Antibody variants against an ArsR/SmtB family metalloregulator

The starting design is an antibody Fv modelled against an ArsR/SmtB family metalloregulatory transcription factor from Gammaproteobacteria. All structures and outcomes here are computed predictions, untested by experiment.

Target: MSPLTFYKSLADETRLLSLLLIATEQELCVCELMQALDESQPKISRHLAQLRKAGLLQDRRQGQWVFYRISQSLPQWMQQVLLDSLHNSQTYIAHSQQRLAQMGDRPTRNGKCC

Starting design: VH: QITLKESGPTLVKPTQTLTLTCTVSGFTLTGYSIHWIRQPPGKALEWLGVIGIFGSTRYNAAFMSRLTITKDNSKNQVVLTMNNMDPVDTATYYCARPPFFKWYFDYWGQGTLVTVSS VL: DIQMTQSPSSLSASVGDRVTITCKASQDIENYLAWYQQKPGKAPKLLIYDATKLYTGVPDRFSGSGYGTDFTFTISSLQPEDIATYFCQQYYFTPWTFGQGTKLEIK

In silico complex, binder last:
């Protein structure tokens, strides 16, 4: 994956918030990201598919749910960019983190999600 | 140099509360999660739980009623508290650090053996 | 919980032998599997992650293969310093779970 593809992938609010939240939580499903970002499933799924195709995310299935993690193949310097971004973006992601926390922890997540 | 070191009592009586401290060096608790993992003598490792970079926790359901993990970023310390200890809880307790946003463990503390007996 | 079943529980081999240890998951875990070496009185040491990837600084006589439920750990030419217990770990879904281990001895 080129540096240009990497930075272009970050240059969208939905993709950036999704990446930072996944990096913080280590793994999130589409339903969790919909709640955290207050966005529709089609929008979230489209952006996650773009991130997966670009090589920033990888997915796994558990039952009817798809979970996303930061790609294990991501170069170390790109991992460091995400970590530095998290450290300097805490206010930027705070609203989304609060919305996610309102769902409770797995497996309960209000009984509707992951 | 990255290090993790567990400290606390080595002998605990049944029903007492165990408190262990993991002290880290060479990295910050704002950048890495810390996991607690134990190994009963001669048995498999058991994952107990994790505290994340922003302080959120996740516990193994088998232990969650008795288990609390907290941290102090400024002291580089993560604390495990486990209530109502029983002889079956005799184990070596480790703290461990995965790489950022990974779930396998590349750095471990040396471990501390906790014996639970009368 | 995902159960990890290791075999054999122990084995004895000569220096230079090829050693194979297996780990079976109770459900599909894709490639979310790590292998560790643990010497008596010491913490585990990471050898292999993502089922097949060698951790930095680990000798290339160690290797891993597998996907899904069946995984294999191989030492291509056993060395005296390889006396240890070897564990697999799944990290597909919480709780993270470990195999019971394989104790490796040198004849």
């Amino acid at each position: 994956m080129s540096p240009l593809t990497f930075y272009k992938s970050l240059a969208d609010e939905t993709r950036l918030l999704s990446l930072l939240l996944i990096a913080t939580e280590q793994e999130l499903c589409v339903c969790e990201l919909m709640q955290a970002l207050d966005e529709s499933q089609p929008k979230i799924s489209r952006h996650l598919a773009q991130l997966r195709k670009a090589g920033l995310l990888q997915d796994r299935r558990q039952g009817q749910w798809v979970f996303y993690r930061i790609s294990q193949s991501l170069p170390q310097w790109m991992q460091q960019v995400l970590l530095d971004s998290l450290h300097n973006s805490q206010t930027y992601i705070a609203h989304s983190q609060q919305r996610l926390a309102q769902m409770g922890d797995r497996p309960t997540r209000n009984g509707k999600c992951c | 140099q990255i290090t993790l070191k567990e400290s606390g009592p080595t002998l605990v009586k049944p029903t007492q509360t165990l408190t262990l401290t993991c002290t880290v060096s060479g990295f910050t608790l704002t950048g890495y999660s810390i996991h607690w993992i134990r190994q009963p003598p001669g048995k498999a490792l058991e994952w107990l739980g994790v505290i994340g970079i922003f302080g959120s926790t996740r516990y193994n359901a088998a232990f969650m009623s008795r288990l609390t993990i907290t941290k102090d970023n400024s002291k580089n310390q993560v604390v495990l508290t486990m209530n109502n200890m029983d002889p079956v809880d005799t184990a070596t307790y480790y703290c461990a650090r995965p790489p950022f946003f990974k779930w396998y463990f590349d750095y471990w503390g040396q471990g501390t053996l906790v014996t639970v007996s009368s | 919980d995902i159960q990890m079943t290791q075999s054999p529980s122990s084995l004895s081999a000569s220096v230079g032998d090829r050693v194979t240890i297996t780990c079976k998951a109770s459900q599909d875990i894709e490639n979310y599997l790590a292998w560790y070496q643990q010497k008596p009185g010491k913490a585990p040491k990471l050898l292999i992650y993502d089922a097949t990837k060698l951790y930095t600084g680990v000798p290339d006589r160690f290797s891993g293969s597998g996907y899904g439920t069946d995984f294999t750990f191989t030492i291509s030419s056993l060395q005296p310093e390889d006396i240890a217990t070897y564990f697999c770990q799944q990290y597909y879904f919480t709780p993270w779970t470990f195999g019971q281990g394989t104790k490796l001895e040198i004849k």

Residues are numbered sequentially along each chain, not by an antibody scheme. In CDR-H3, heavy-chain F100 rests against target L83 and L86, heavy-chain F101 against target A23, I70 and Q79, and heavy-chain W103 against target Q26 and R69. In CDR-H2, heavy-chain F54 covers a helical surface around target Q90, while heavy-chain R58 lies near target R106. The light chain meets the strands bearing target Q58, R60 and R69. Each variant is compared with its parent, the best design so far.

1. If light-chain F93A is introduced, binding is predicted to improve. The phenyl ring in CDR-L3 leans on target R60, whereas alanine only grazes target R60, Q62 and R69. Reduced contact does not itself explain the gain, although the ring may fit awkwardly among these polar side chains. This variant becomes the parent.

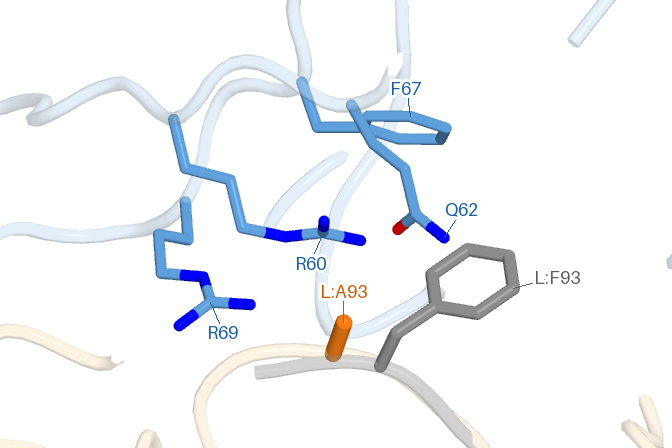
Light-chain F93A, with the old side chain in gray, the new one in orange, and target R60, Q62, F67 and R69 in blue. Each close-up shows one of several predicted models, with close polar atoms joined by dashes; the text goes by what most predictions agree on, which may be fewer bonds.

2. Variant light-chain Y32L is predicted to be affinity-preserving. The CDR-L1 tyrosine hydrogen-bonds to target Q58 and lies against target R69 and Q72. Leucine has no hydroxyl and scarcely reaches these residues, suggesting that the tyrosine's contacts are dispensable. The parent is kept.

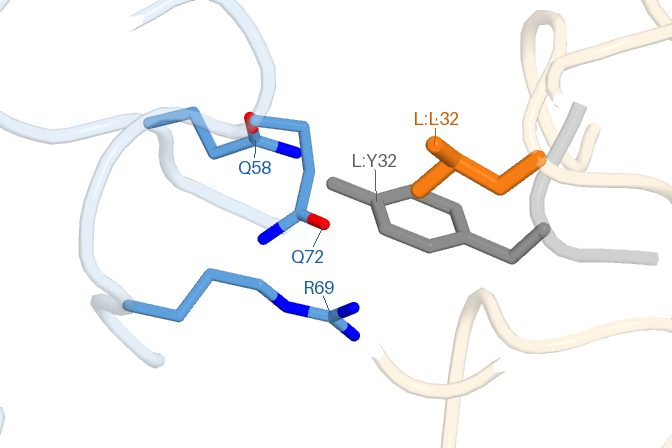
Light-chain Y32L beside target Q58, R69 and Q72.

3. Against this target, heavy-chain W103F has essentially no computed effect. Phenylalanine meets target Q26 and R69 as tryptophan does, so a smaller aromatic ring without the indole nitrogen appears sufficient. The parent retains tryptophan.

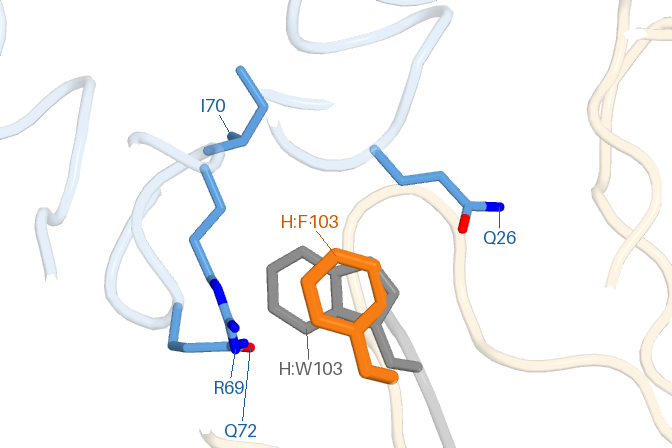
Heavy-chain W103F with target Q26, R69, I70 and Q72.

4. If heavy-chain V50W/F54H and light-chain Y32R are introduced together, binding is predicted to suffer. In CDR-H2, tryptophan lies against target E25 and Q26, where valine only brushes Q26. Histidine hydrogen-bonds to the backbone of target L86 but gives up the phenylalanine's contacts with target I93 and Q97. The light-chain arginine loses the hydrogen bond to target Q58 and brings positive charge close to target R69. Repulsion is a plausible cause, but the combination does not isolate it. None of these mutations is kept.

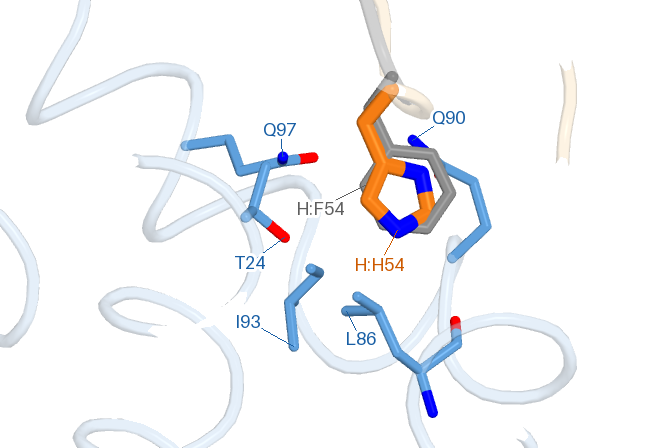
Heavy-chain F54H with target T24, L86, Q90, I93 and Q97.

5. Variant heavy-chain F101L is modelled as affinity-enhancing. Leucine preserves the contacts with target A23, I70 and Q79. It lets go of target L82, which the parent's ring touches, and neighboring heavy-chain F100 takes up that contact. A smaller hydrophobic side chain may let the adjacent loop residues settle together more comfortably. The mutation is carried forward.

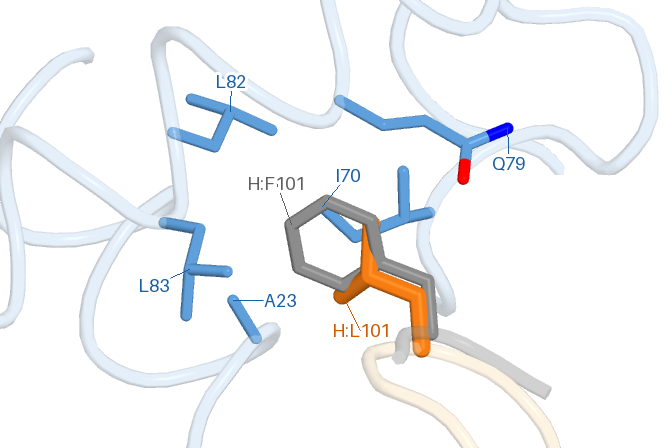
Heavy-chain F101L among target A23, I70, Q79, L82 and L83.

6. On its own, heavy-chain F54H has little predicted effect on binding. Histidine keeps target Q90 and Q97 within reach and exchanges target T24 and I93 for L86. This partly polar surface seems to accept either ring, which suggests that the loss in variant 4 involves its other mutations. The parent is unchanged.

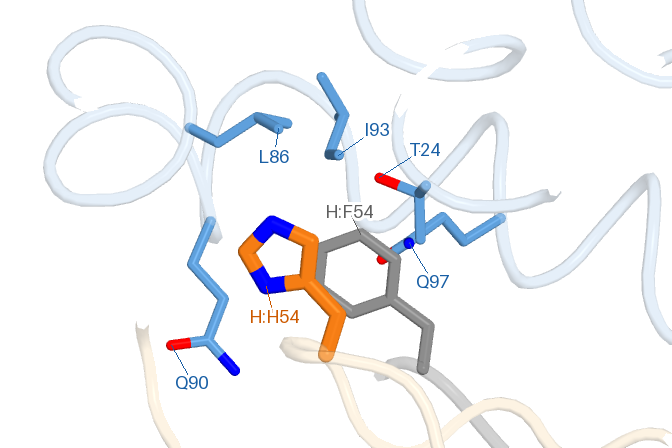
Heavy-chain F54H near target T24, L86, Q90, I93 and Q97.

7. If heavy-chain R58Q is introduced, the expected result is better binding. Arginine forms a salt bridge with target E25 and a hydrogen bond to its backbone, but also sits near the positive charges of target R106 and R109. Neutral glutamine gives up those bonds while staying against target R106. Relief of repulsion may outweigh the lost attraction in this setting. This variant becomes the parent.

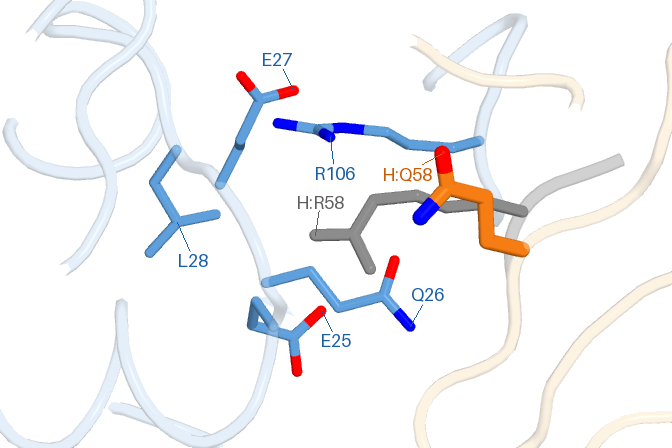
Heavy-chain R58Q with target E25, Q26, E27 and R106.

8. Variant heavy-chain L101V is computed to be affinity-preserving. Valine is shorter than leucine yet still reaches target A23, I70 and Q79, so either branched aliphatic side chain appears to suit the site. Leucine stays in the parent.

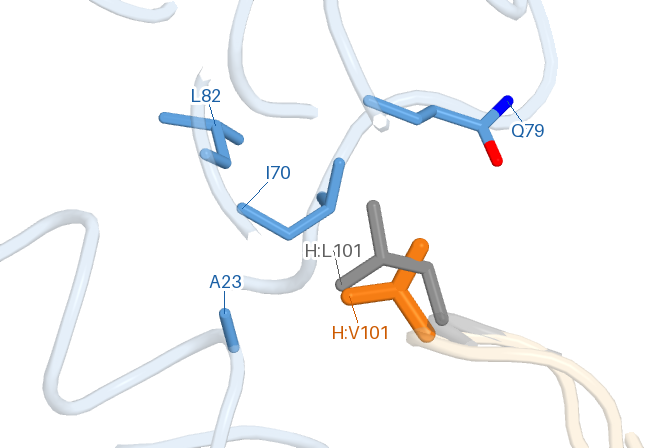
Heavy-chain L101V among target A23, I70, Q79 and L82.

9. For heavy-chain T30N, the prediction is no appreciable effect. Threonine and asparagine at this CDR-H1 position both make only glancing contact with target H87 and Q90, so the exchange probably has little to disturb. The parent is kept.

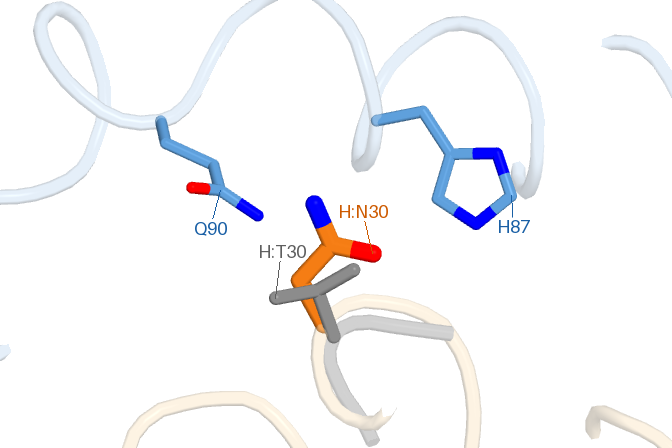
Heavy-chain T30N beside target H87 and Q90.

10. If heavy-chain T30Q/F100I/W103D is introduced, predicted binding is impaired. Glutamine gains a hydrogen bond to target Q90, but CDR-H3 loses much of its packing. Phenylalanine spans target A23, L82, L83 and L86, whereas isoleucine holds only L83. Aspartate loses the tryptophan's contact with target R69 and hardly meets target Q26. The lost packing is a likely cause, although no single mutation can be blamed. The parent stands.

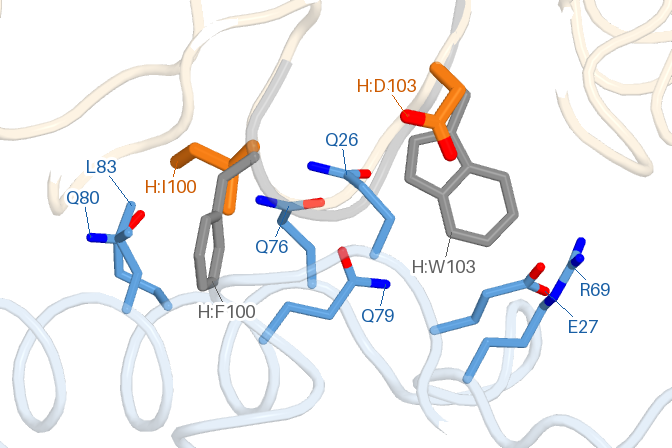
Heavy-chain F100I/W103D with target Q26, R69, Q79 and L83.

11. Variant heavy-chain S56T/Q58R/P98V is predicted to be affinity-enhancing. In CDR-H2, threonine loses the serine's hydrogen bond to target E25, while the restored arginine bonds to that residue's backbone and again lies near target R106. Neither proline nor valine at heavy-chain position 98, in CDR-H3, makes lasting contact with the target. Elsewhere, heavy-chain T30 and F54 settle against target H87, the threonine adding a hydrogen bond through its backbone, and the phenylalanine leaves target T24, I93 and Q97. The loops may be seated differently, but the gain cannot be assigned to one mutation. All three are carried forward.

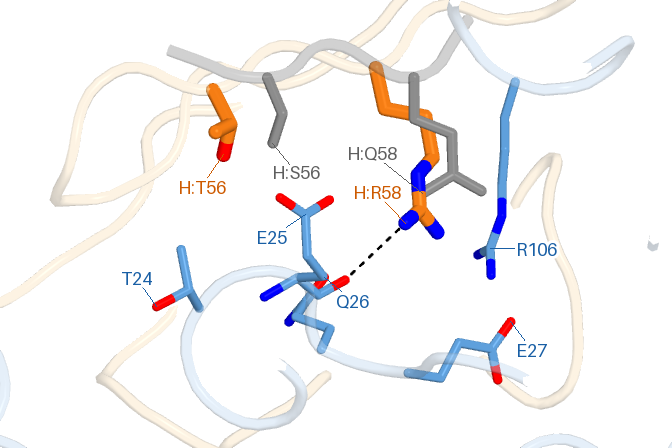
Heavy-chain S56T/Q58R with target T24, E25, Q26, E27 and R106.

12. Against this target, heavy-chain F100Y is computed to be strongly unfavorable. Tyrosine retains target A23, L83 and L86 but loses L82. That change in contacts seems too modest for so large a loss. More probably, the added hydroxyl is costly to bury among nonpolar side chains that offer it no hydrogen bond. The parent keeps phenylalanine.

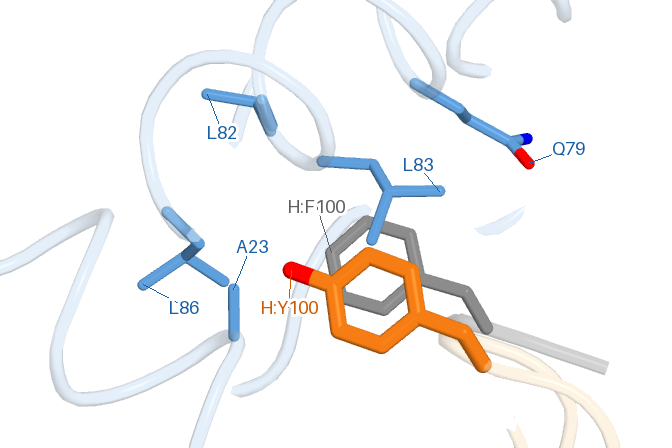
Heavy-chain F100Y among target A23, Q79, L82, L83 and L86.

13. If heavy-chain W103Y is introduced, binding is expected to stay about the same. Tyrosine maintains the contacts with target Q26 and R69 and hydrogen-bonds to the Q26 backbone, while heavy-chain K102 loses its own backbone hydrogen bond to that residue. These changes may offset each other. The parent is unchanged.

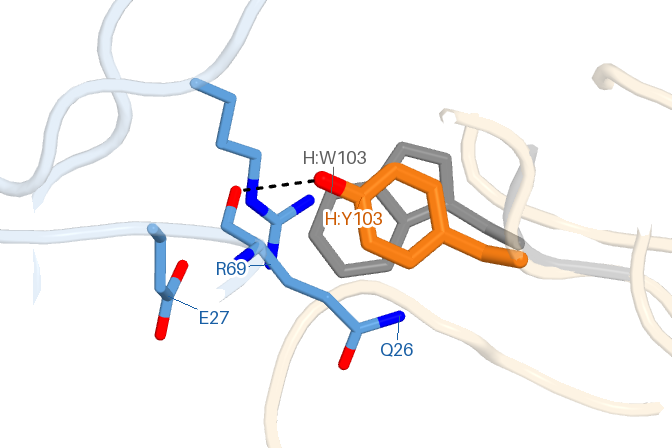
Heavy-chain W103Y beside target Q26, E27 and R69.

14. Variant heavy-chain L101H is modelled as sharply affinity-lowering. Histidine stays against target I70 and Q79, hydrogen-bonds to the latter and gains a backbone hydrogen bond with target Q72, but loses the leucine's contact with target A23. The new bonds apparently cannot repay the cost of placing a polar ring in a site suited to aliphatic groups. Leucine is retained.

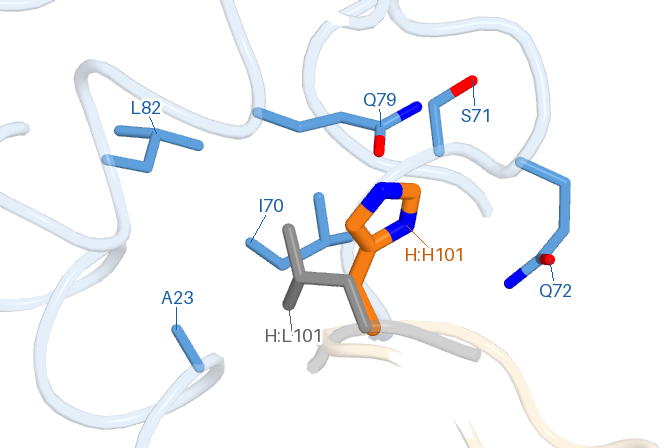
Heavy-chain L101H with target A23, I70, Q72 and Q79.

15. For heavy-chain F100L, the computed effect on binding is negligible. Leucine holds target L83 and L86 but not A23 or L82, and heavy-chain F54 shifts from target H87 back to T24 and I93. Set beside the tyrosine variant, this suggests that nonpolar character matters more here than aromaticity. The parent is kept.

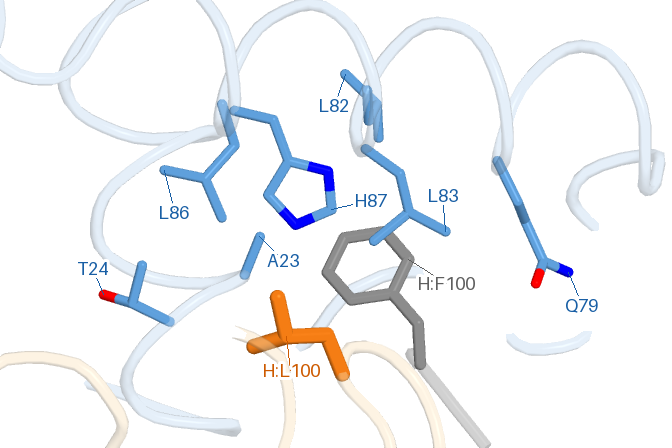
Heavy-chain F100L among target A23, L82, L83, L86 and H87.

The best design is variant 11, which differs from the start by heavy-chain S56T/P98V/F101L and light-chain F93A. It is predicted to bind far better than the starting design, and its interface is modelled with confidence.

Final design: VH: QITLKESGPTLVKPTQTLTLTCTVSGFTLTGYSIHWIRQPPGKALEWLGVIGIFGTTRYNAAFMSRLTITKDNSKNQVVLTMNNMDPVDTATYYCARVPFLKWYFDYWGQGTLVTVSS VL: DIQMTQSPSSLSASVGDRVTITCKASQDIENYLAWYQQKPGKAPKLLIYDATKLYTGVPDRFSGSGYGTDFTFTISSLQPEDIATYFCQQYYATPWTFGQGTKLEIK

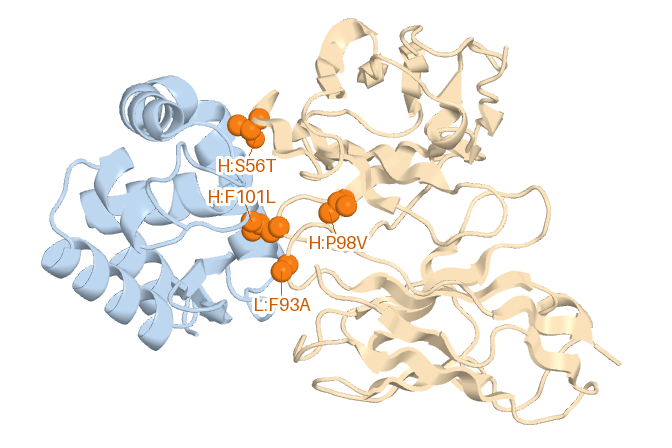
The final complex, with the target in pale blue, the antibody in pale orange and the side chains that differ from the start as orange spheres.

The predictions favor an interface built on a nonpolar pair in CDR-H3: phenylalanine or leucine at heavy-chain 100, against the helix bearing target L83 and L86, and leucine or valine at heavy-chain 101, against target A23, I70 and Q79. Heavy-chain 103 accepts tryptophan, phenylalanine or tyrosine over target Q26 and R69. Around this core, alanine is preferred to phenylalanine at light-chain 93, heavy-chain 54 takes phenylalanine or histidine, and light-chain 32 takes tyrosine or leucine. At heavy-chain 58, glutamine is favored as a single mutation, although the best design carries arginine together with heavy-chain T56 and V98.

The predictions weigh most heavily against polar groups in the core, namely tyrosine at heavy-chain 100 and histidine at heavy-chain 101, even when new hydrogen bonds form. With less certainty, because the evidence comes from combined mutations, they also disfavor stripping packing from heavy-chain 100 and 103 together or placing a positive charge beside target R69.